Target, a PTS EIIB type-1 domain-containing protein from Gammaproteobacteria: MINDKGNLQAKAQKILKALGGIENIVAGKIDNCATRLRIQVKDIEIVNEGLLRRQGALGFIHLQDNQIQVVFFDVHTLAEELRIQAAH

Starting nanobody: QVQLVESGGGLVRPGGSLRLSCAASGSTSSIVAMGWYRQAPGKQRELVARITKRGITIYADSVKGRFTISRDNAKNAVYLQMNSLKPEDTAVYYCNARVNGDEAEDYWGQGTQVTVSS

Folding the sequences together gives this model.
Amino acid sequence: MINDKGNLQAKAQKILKALGGIENIVAGKIDNCATRLRIQVKDIEIVNEGLLRRQGALGFIHLQDNQIQVVFFDVHTLAEELRIQAAH
Amino acid sequence: QVQLVESGGGLVRPGGSLRLSCAASGSTSSIVAMGWYRQAPGKQRELVARITKRGITIYADSVKGRFTISRDNAKNAVYLQMNSLKPEDTAVYYCNARVNGDEAEDYWGQGTQVTVSS
């Protein structure tokens, strides 16, 4: 319920850093459903899950091929902002 | 805390080679990745190469096939072998160490100048 646009942009920046930076994300591989981000990374071992939790992550699922799924409330606008920032 | 000391920079002609070294000291067991970034005048700092503690490497497209990152676990050191150097590689090269804790923390060396010129 706080200023959503500025908070969303700052939250997305911290989430990208927690994922190891934009360089650790496979291009075009940020996807989502209503409750999960689905992200393909190059190296899962540098992902900072503690920082993701501080940004509101509720859980993590590690899949094959360096995919991490991160549970959030209200994922759609966050995922869109992440895709915008990761493209730049 | 982590301290990083770089060495190996210098002046070299196009087509030449240099080897950069970076030694880490301090709380080195918490480092998850080390690597090299570079910054040319008027440009943003960019990733050159990174290696994780498990040995996964990432290279910038502009250096693939010419640069090789490696590590020496006994010395807590990483190396960047730079071959077929081009004037476009001229920059200050910074060693980086990433530590994951409550925040994602990056430690930086002071930088070493690499100049590729006729």
């Amino acid at each position: 319920m706080i200023n959503d646009k500025g908070n969303l942009q700052a939250k997305a920046q911290k989430i990208l850093k927690a994922l190891g930076g934009i360089e650790n994300i496979v291009a075009g591989k940020i996807d989502n459903c209503a409750t999960r981000l689905r992200i393909q990374v190059k190296d899962i071992e540098i992902v900072n899950e503690g920082l993701l939790r501080r940004q509101g992550a509720l859980g993590f699922i590690h899949l094959q091929d360096n995919q991490i799924q991160v549970v959030f409330f209200d994922v759609h606008t966050l995922a869109e902002e992440l895709r915008i920032q990761a493209a730049h | 805390q982590v301290q990083l000391v770089e060495s190996g920079g210098g002046l070299v002609r196009p087509g030449g080679s240099l080897r950069l070294s970076c030694a880490a000291s301090g709380s080195t067991s918490s480092i998850v990745a080390m690597g090299w970034y570079r910054q040319a005048p008027g440009k943003q700092r960019e990733l050159v190469a990174r290696i994780t503690k498990r040995g996964i490497t990432i290279y910038a497209d502009s250096v693939k096939g010419r640069f090789t990152i490696s590590r020496d676990n006994a010395k807590n050191a990483v190396y960047l072998q730079m071959n077929s150097l081009k004037p476009e590689d001229t920059a200050v090269y910074y060693c980086n160490a990433r530590v994951n804790g409550d925040e994602a923390e990056d430690y930086w060396g002071q930088g070493t100048q690499v100049t590729v010129s006729s």

The site on the target combined helical residues, including K17, E23, E45, I46 and R54, with loop residues such as G20, K42, D43 and N48. The nanobody met it mainly through CDR2 and CDR3, with V32 from CDR1 and Y37 and L47 from the framework. Numbering is sequential along each chain, not an antibody scheme, and residues below belong to the nanobody unless assigned to the target. Every structure and binding outcome described here was computed, not measured.

## Candidate 1: R54L

Predicted binding was weaker with R54L in CDR2. The arginine had packed against target E45 and formed a salt bridge with it. Leucine cannot pair with a carboxylate, which probably explains why the complex could no longer be modelled with confidence. The starting design stayed in place.

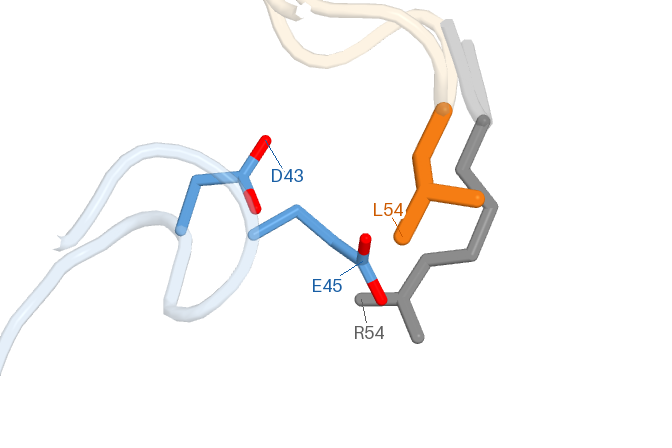
R54L near target D43 and E45, with the old side chain gray, the new one orange and target residues blue. The close-ups each come from a single predicted structure, whose polar contacts are dashed; only those that persist from model to model count as bonds in the text.

## Candidate 2: I58T

I58T, also in CDR2, was predicted to improve binding greatly. Isoleucine had only rested against target K42. Threonine hydrogen-bonded to that lysine and to the backbone of target E23, while also packing against E23. Nearby, R54 gained contact with target D43, and I56 with target K42. A small hydroxyl-bearing side chain apparently suited this polar patch, and the candidate became the best design so far.

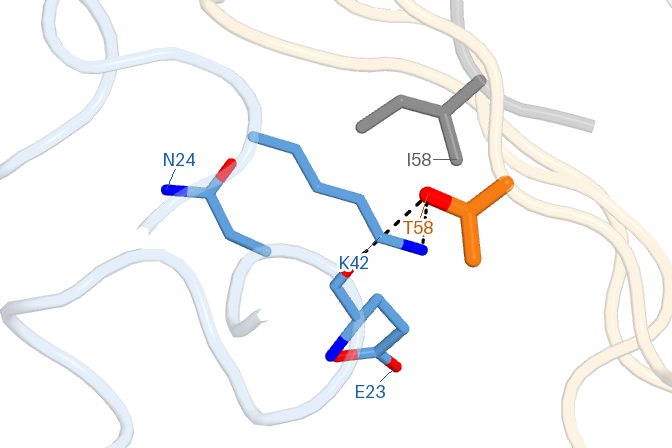
I58T with target E23, N24 and K42.

## Candidate 3: N100D

In CDR3, N100D was expected to reduce affinity sharply and was set aside. Asparagine had hydrogen-bonded to the backbone of target I46 and packed against target N48; the variant had no reliable placement. Aspartate is similar in shape but charged and unable to donate a hydrogen bond, so the neutral amide probably mattered.

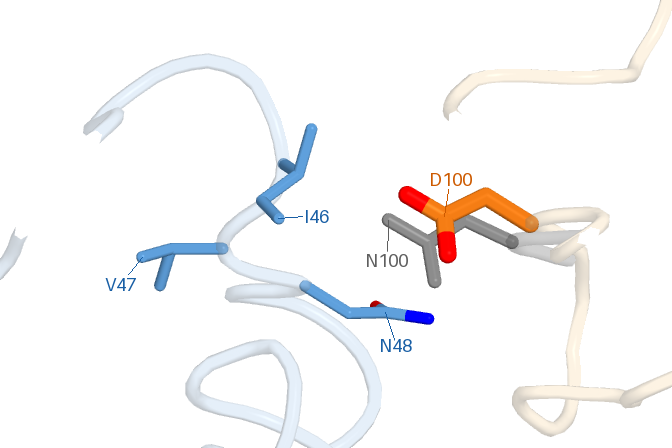
N100D with target I46, V47 and N48.

## Candidate 4: R98M

The CDR3 edit R98M was predicted to impair binding. Arginine had hydrogen-bonded to the backbone of target K17, whereas methionine lay against target G20. The backbone of A104 also lost its hydrogen bond to target K17. Methionine's new contact seemingly did not make up for these losses, and R98 stayed.

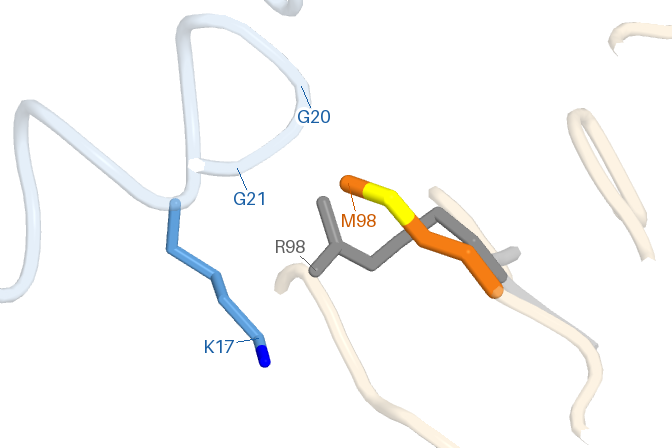
R98M with target K17, G20 and G21.

## Candidate 5: V32P

With V32P in CDR1, predicted binding was much weaker. Valine had made a hydrophobic contact with target I46, and the proline variant yielded no dependable pose. Proline restricts the backbone and removes its amide hydrogen, so it may have distorted the loop supporting that contact. Valine was retained.

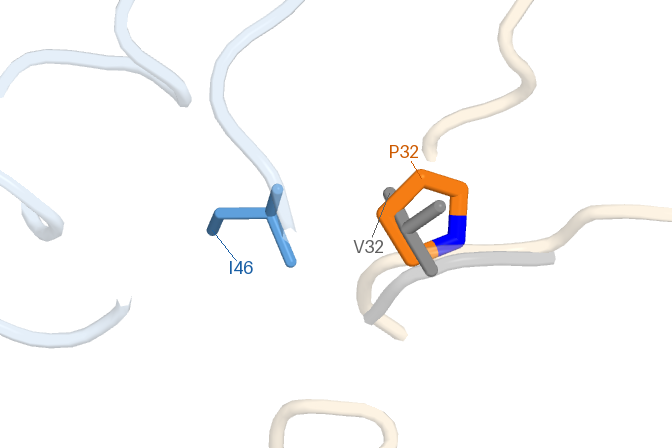
V32P beside target I46.

## Candidate 6: D106E

Lengthening a CDR3 side chain with D106E was predicted to impair binding severely. In the best design so far, aspartate formed a salt bridge with target K17, but glutamate held no consistent target contact. R98 gained packing on target G20, while R54 lost its contacts with target D43 and I56 its contact with target K42. Since the charge was unchanged, reach and geometry were the likely problem. The edit was dropped.

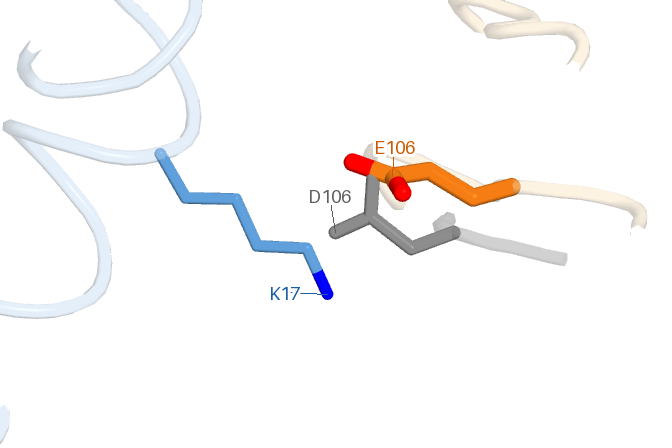
D106E beside target K17.

## Candidate 7: R98K

R98K was expected to reduce affinity. Lysine gave up arginine's hydrogen bond to the target K17 backbone, instead pairing with target E23 and packing against target I46. CDR2 contacts shifted too: R50 left target G20 and its packing on E23 for target N24 and D43, and T52 moved its hydrogen bond from target D43 to E45. Positive charge alone evidently did not preserve the arrangement, so the edit was not kept.

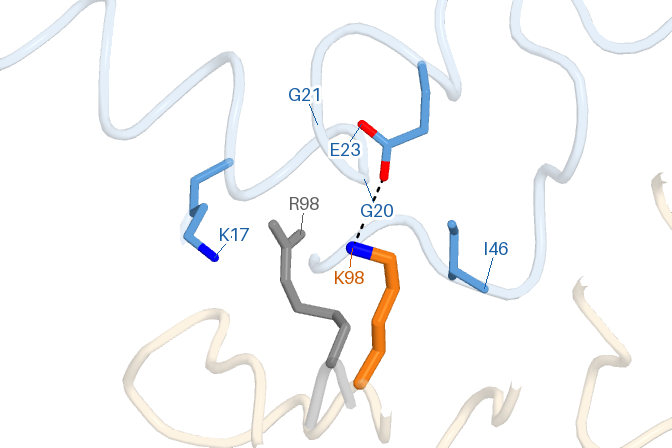
R98K with target K17, G20, G21, E23 and I46.

## Candidate 8: N100R

Predicted binding became far weaker with N100R, which was discarded. Asparagine's contacts with the target I46 backbone and N48 again gave way to an uncertain pose. Arginine can donate hydrogen bonds, but it is long and charged. Together with N100D, this suggested a need for a compact, neutral side chain.

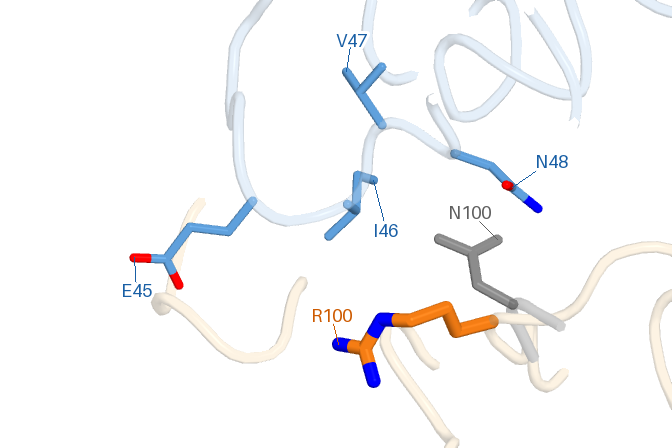
N100R laid onto the earlier design's pose, with target E45, I46, V47 and N48.

## Candidate 9: R98L

R98L left predicted binding essentially unchanged. Like methionine, leucine packed against target G20, and the hydrogen bonds from positions 98 and 104 to target K17 disappeared. Those bonds therefore seemed dispensable, although the contacts did not explain why leucine fared better than methionine. The best design so far kept R98.

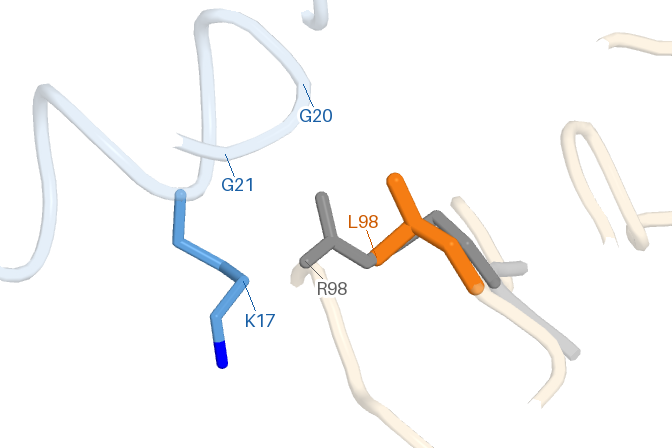
R98L with target K17, G20 and G21.

## Candidate 10: T52V

The CDR2 edit T52V was predicted to impair binding. Threonine had hydrogen-bonded to target D43 and packed against target D43 and I46; valine only packed, against target D43 and E45. R50 and T58 picked up polar contacts with target D43, but R50 lost contacts with target G20 and E23, and R54 its packing on D43. Valine is nearly the same shape, so the missing hydroxyl was the likely cause. T52 stayed.

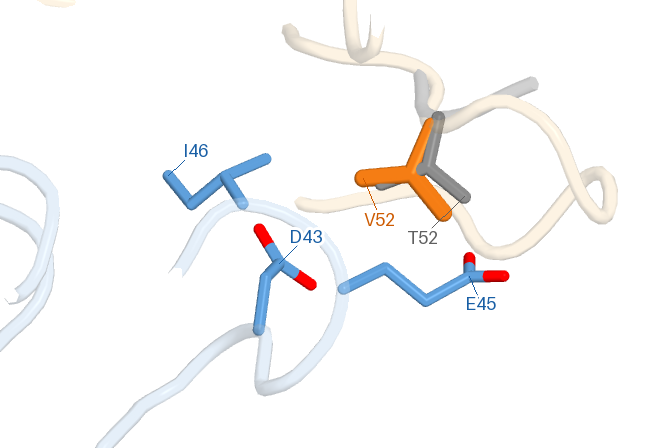
T52V with target D43, E45 and I46, the old binder laid onto the new pose.

## Candidate 11: R54A

A large drop in affinity was expected from R54A, and it went no further. By now the arginine packed against and formed salt bridges with both target D43 and E45. Alanine offered neither reach nor charge, and its complex could not be placed reliably. As with leucine, removing the partner of this acidic patch appeared costly.

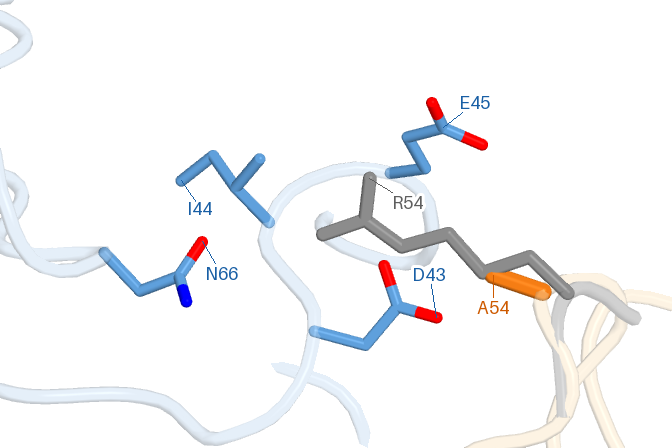
R54A laid onto the earlier design's pose, with target D43, I44, E45 and N66.

## Candidate 12: R98Q

For R98Q, predicted binding was much weaker, so arginine remained. Glutamine packed against target G20, and both hydrogen bonds to target K17, from positions 98 and 104, were lost. Methionine and leucine had shown the same pattern, so contacts alone did not explain the larger penalty. Possibly a polar amide without a bonding partner was poorly suited to this surface.

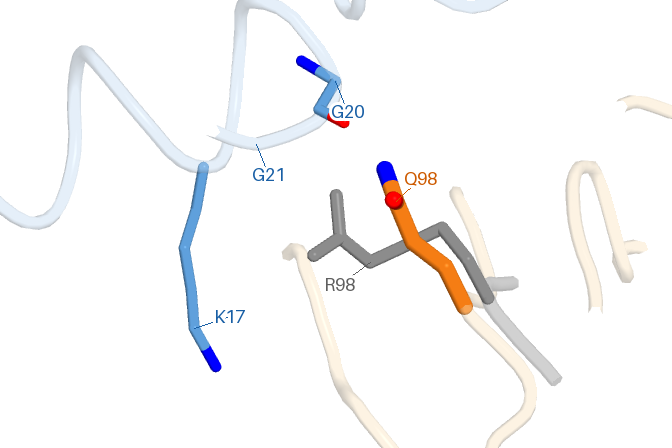
R98Q with target K17, G20 and G21.

## Candidate 13: G101A

Adding one methyl group to CDR3 through G101A was predicted to impair binding greatly. Glycine's backbone had hydrogen-bonded to target N48, which alanine only grazed. In CDR2, R54, I56 and T58 each lost a contact, with target D43, K42 and E23 respectively. The loop may have needed a backbone conformation or close approach that only glycine allows, and G101 was kept.

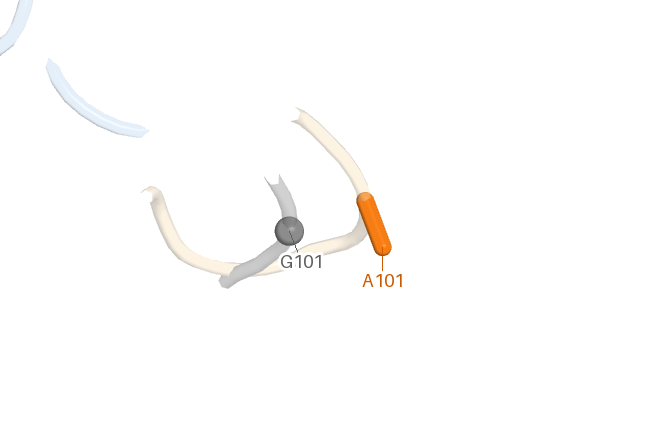
G101A, with no target residue close enough to be drawn.

## Candidate 14: D102Y

D102Y in CDR3 was expected to enhance affinity. Aspartate had hydrogen-bonded to target R54 through its backbone. Tyrosine preserved that bond and added packing against the same arginine, plausibly because an aromatic ring sits well against a flat, positively charged guanidinium group. Carrying I58T and D102Y, this became the best design so far.

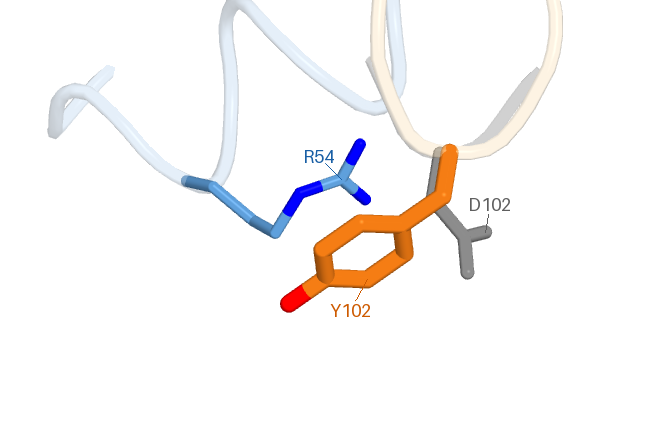
D102Y beside target R54.

## Candidate 15: R98F

Predicted binding was stronger with R98F. Arginine had hydrogen-bonded to and packed against target K17; phenylalanine packed against both target K17 and G20. A104 lost its hydrogen bond to target K17, as it had with methionine, leucine and glutamine. A broad, rigid ring may have covered the lysine and the exposed glycine well enough to outweigh the lost bonds. R98F joined I58T and D102Y in the best design so far.

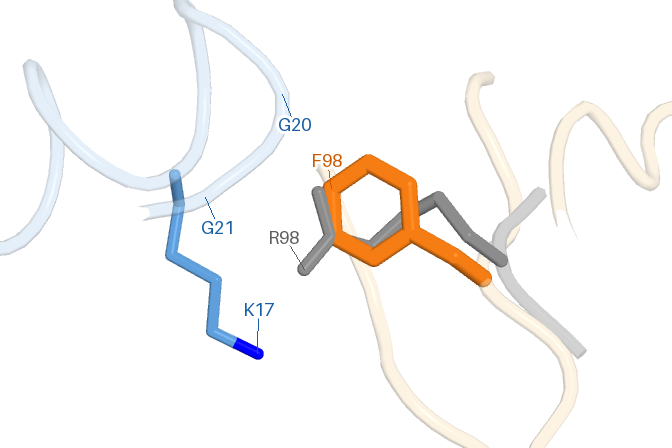
R98F with target K17, G20 and G21.

## Candidate 16: Y102E

Y102E was expected to reduce affinity. Glutamate kept the backbone hydrogen bond to target R54 but lost tyrosine's packing, and a salt bridge gained between neighboring E103 and target R54 did not compensate. With both acidic residues trailing tyrosine, ring packing seemed more useful here than opposite charge. Y102 stayed.

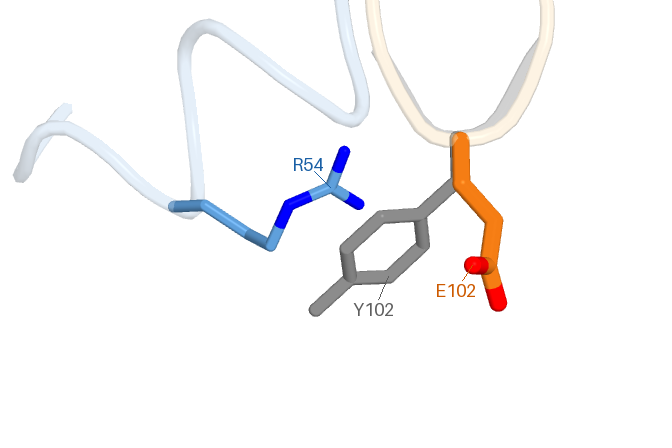
Y102E beside target R54.

## Candidate 17: G101L

G101L was predicted to impair binding severely and was not adopted. Leucine lost glycine's backbone hydrogen bond to target N48 and merely brushed target N48 and L51. F98 gained contact with target G21, and the V99 and N100 backbones bonded to target K17 and N48, but Y102 lost its bond to target R54 and A104 its packing on target K17. As with alanine, a side chain here apparently unsettled the loop.

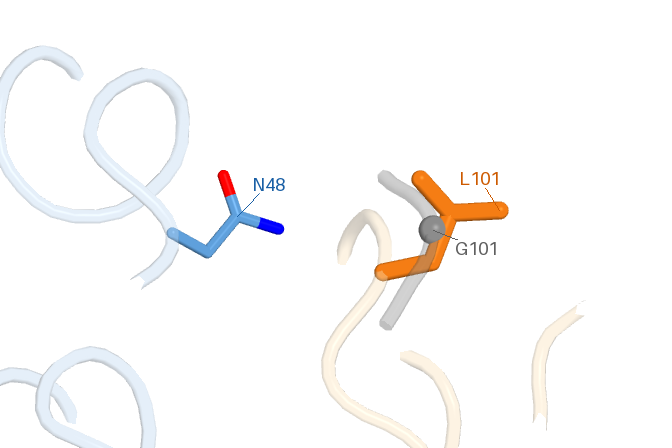
G101L beside target N48.

## The final design

The best design overall was candidate 15, carrying I58T, R98F and D102Y. Its interface was modelled confidently, and its predicted binding was much stronger than that of the start.

Final nanobody: QVQLVESGGGLVRPGGSLRLSCAASGSTSSIVAMGWYRQAPGKQRELVARITKRGITTYADSVKGRFTISRDNAKNAVYLQMNSLKPEDTAVYYCNAFVNGYEAEDYWGQGTQVTVSS

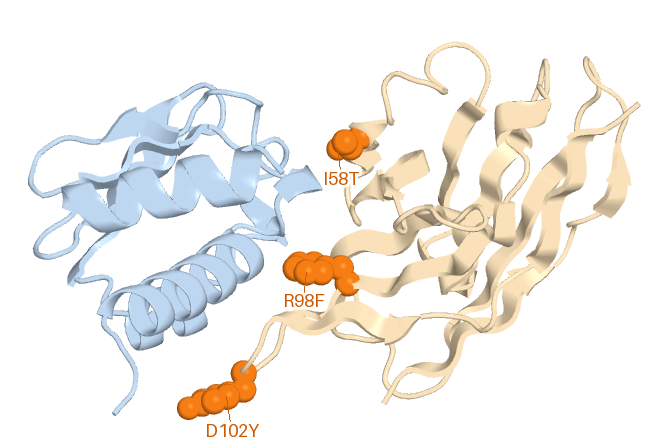
The whole final complex, with the target pale blue, the binder pale orange and the side chains changed by I58T, R98F and D102Y as orange spheres.

## What this target wants from a binder

In CDR2, the predictions favored polar side chains matched to the target's charges: arginine at 54 for target D43 and E45, threonine at 52 for target D43, and threonine at 58 for target K42 and the E23 backbone. V32 supplied hydrophobic contact with target I46. Y37, L47 and R50 around target E23, and I56 against target K42 and D43, also contributed contacts but were never varied.

In CDR3, the predictions favored aromatic rings at 98, over target K17 and G20, and at 102, against target R54. Between them, they favored asparagine at 100 and glycine at 101, bonding to the target I46 backbone and N48. Aspartate at 106 had the right reach for target K17.

The predictions argued against nonpolar residues at 52, 54 and 58, proline at 32, charge at 100, any side chain at 101, acidic residues at 102, and glutamine, lysine or methionine at 98. Even the conservative D106E and R98K weakened predicted binding, so fit appeared to matter as well as charge.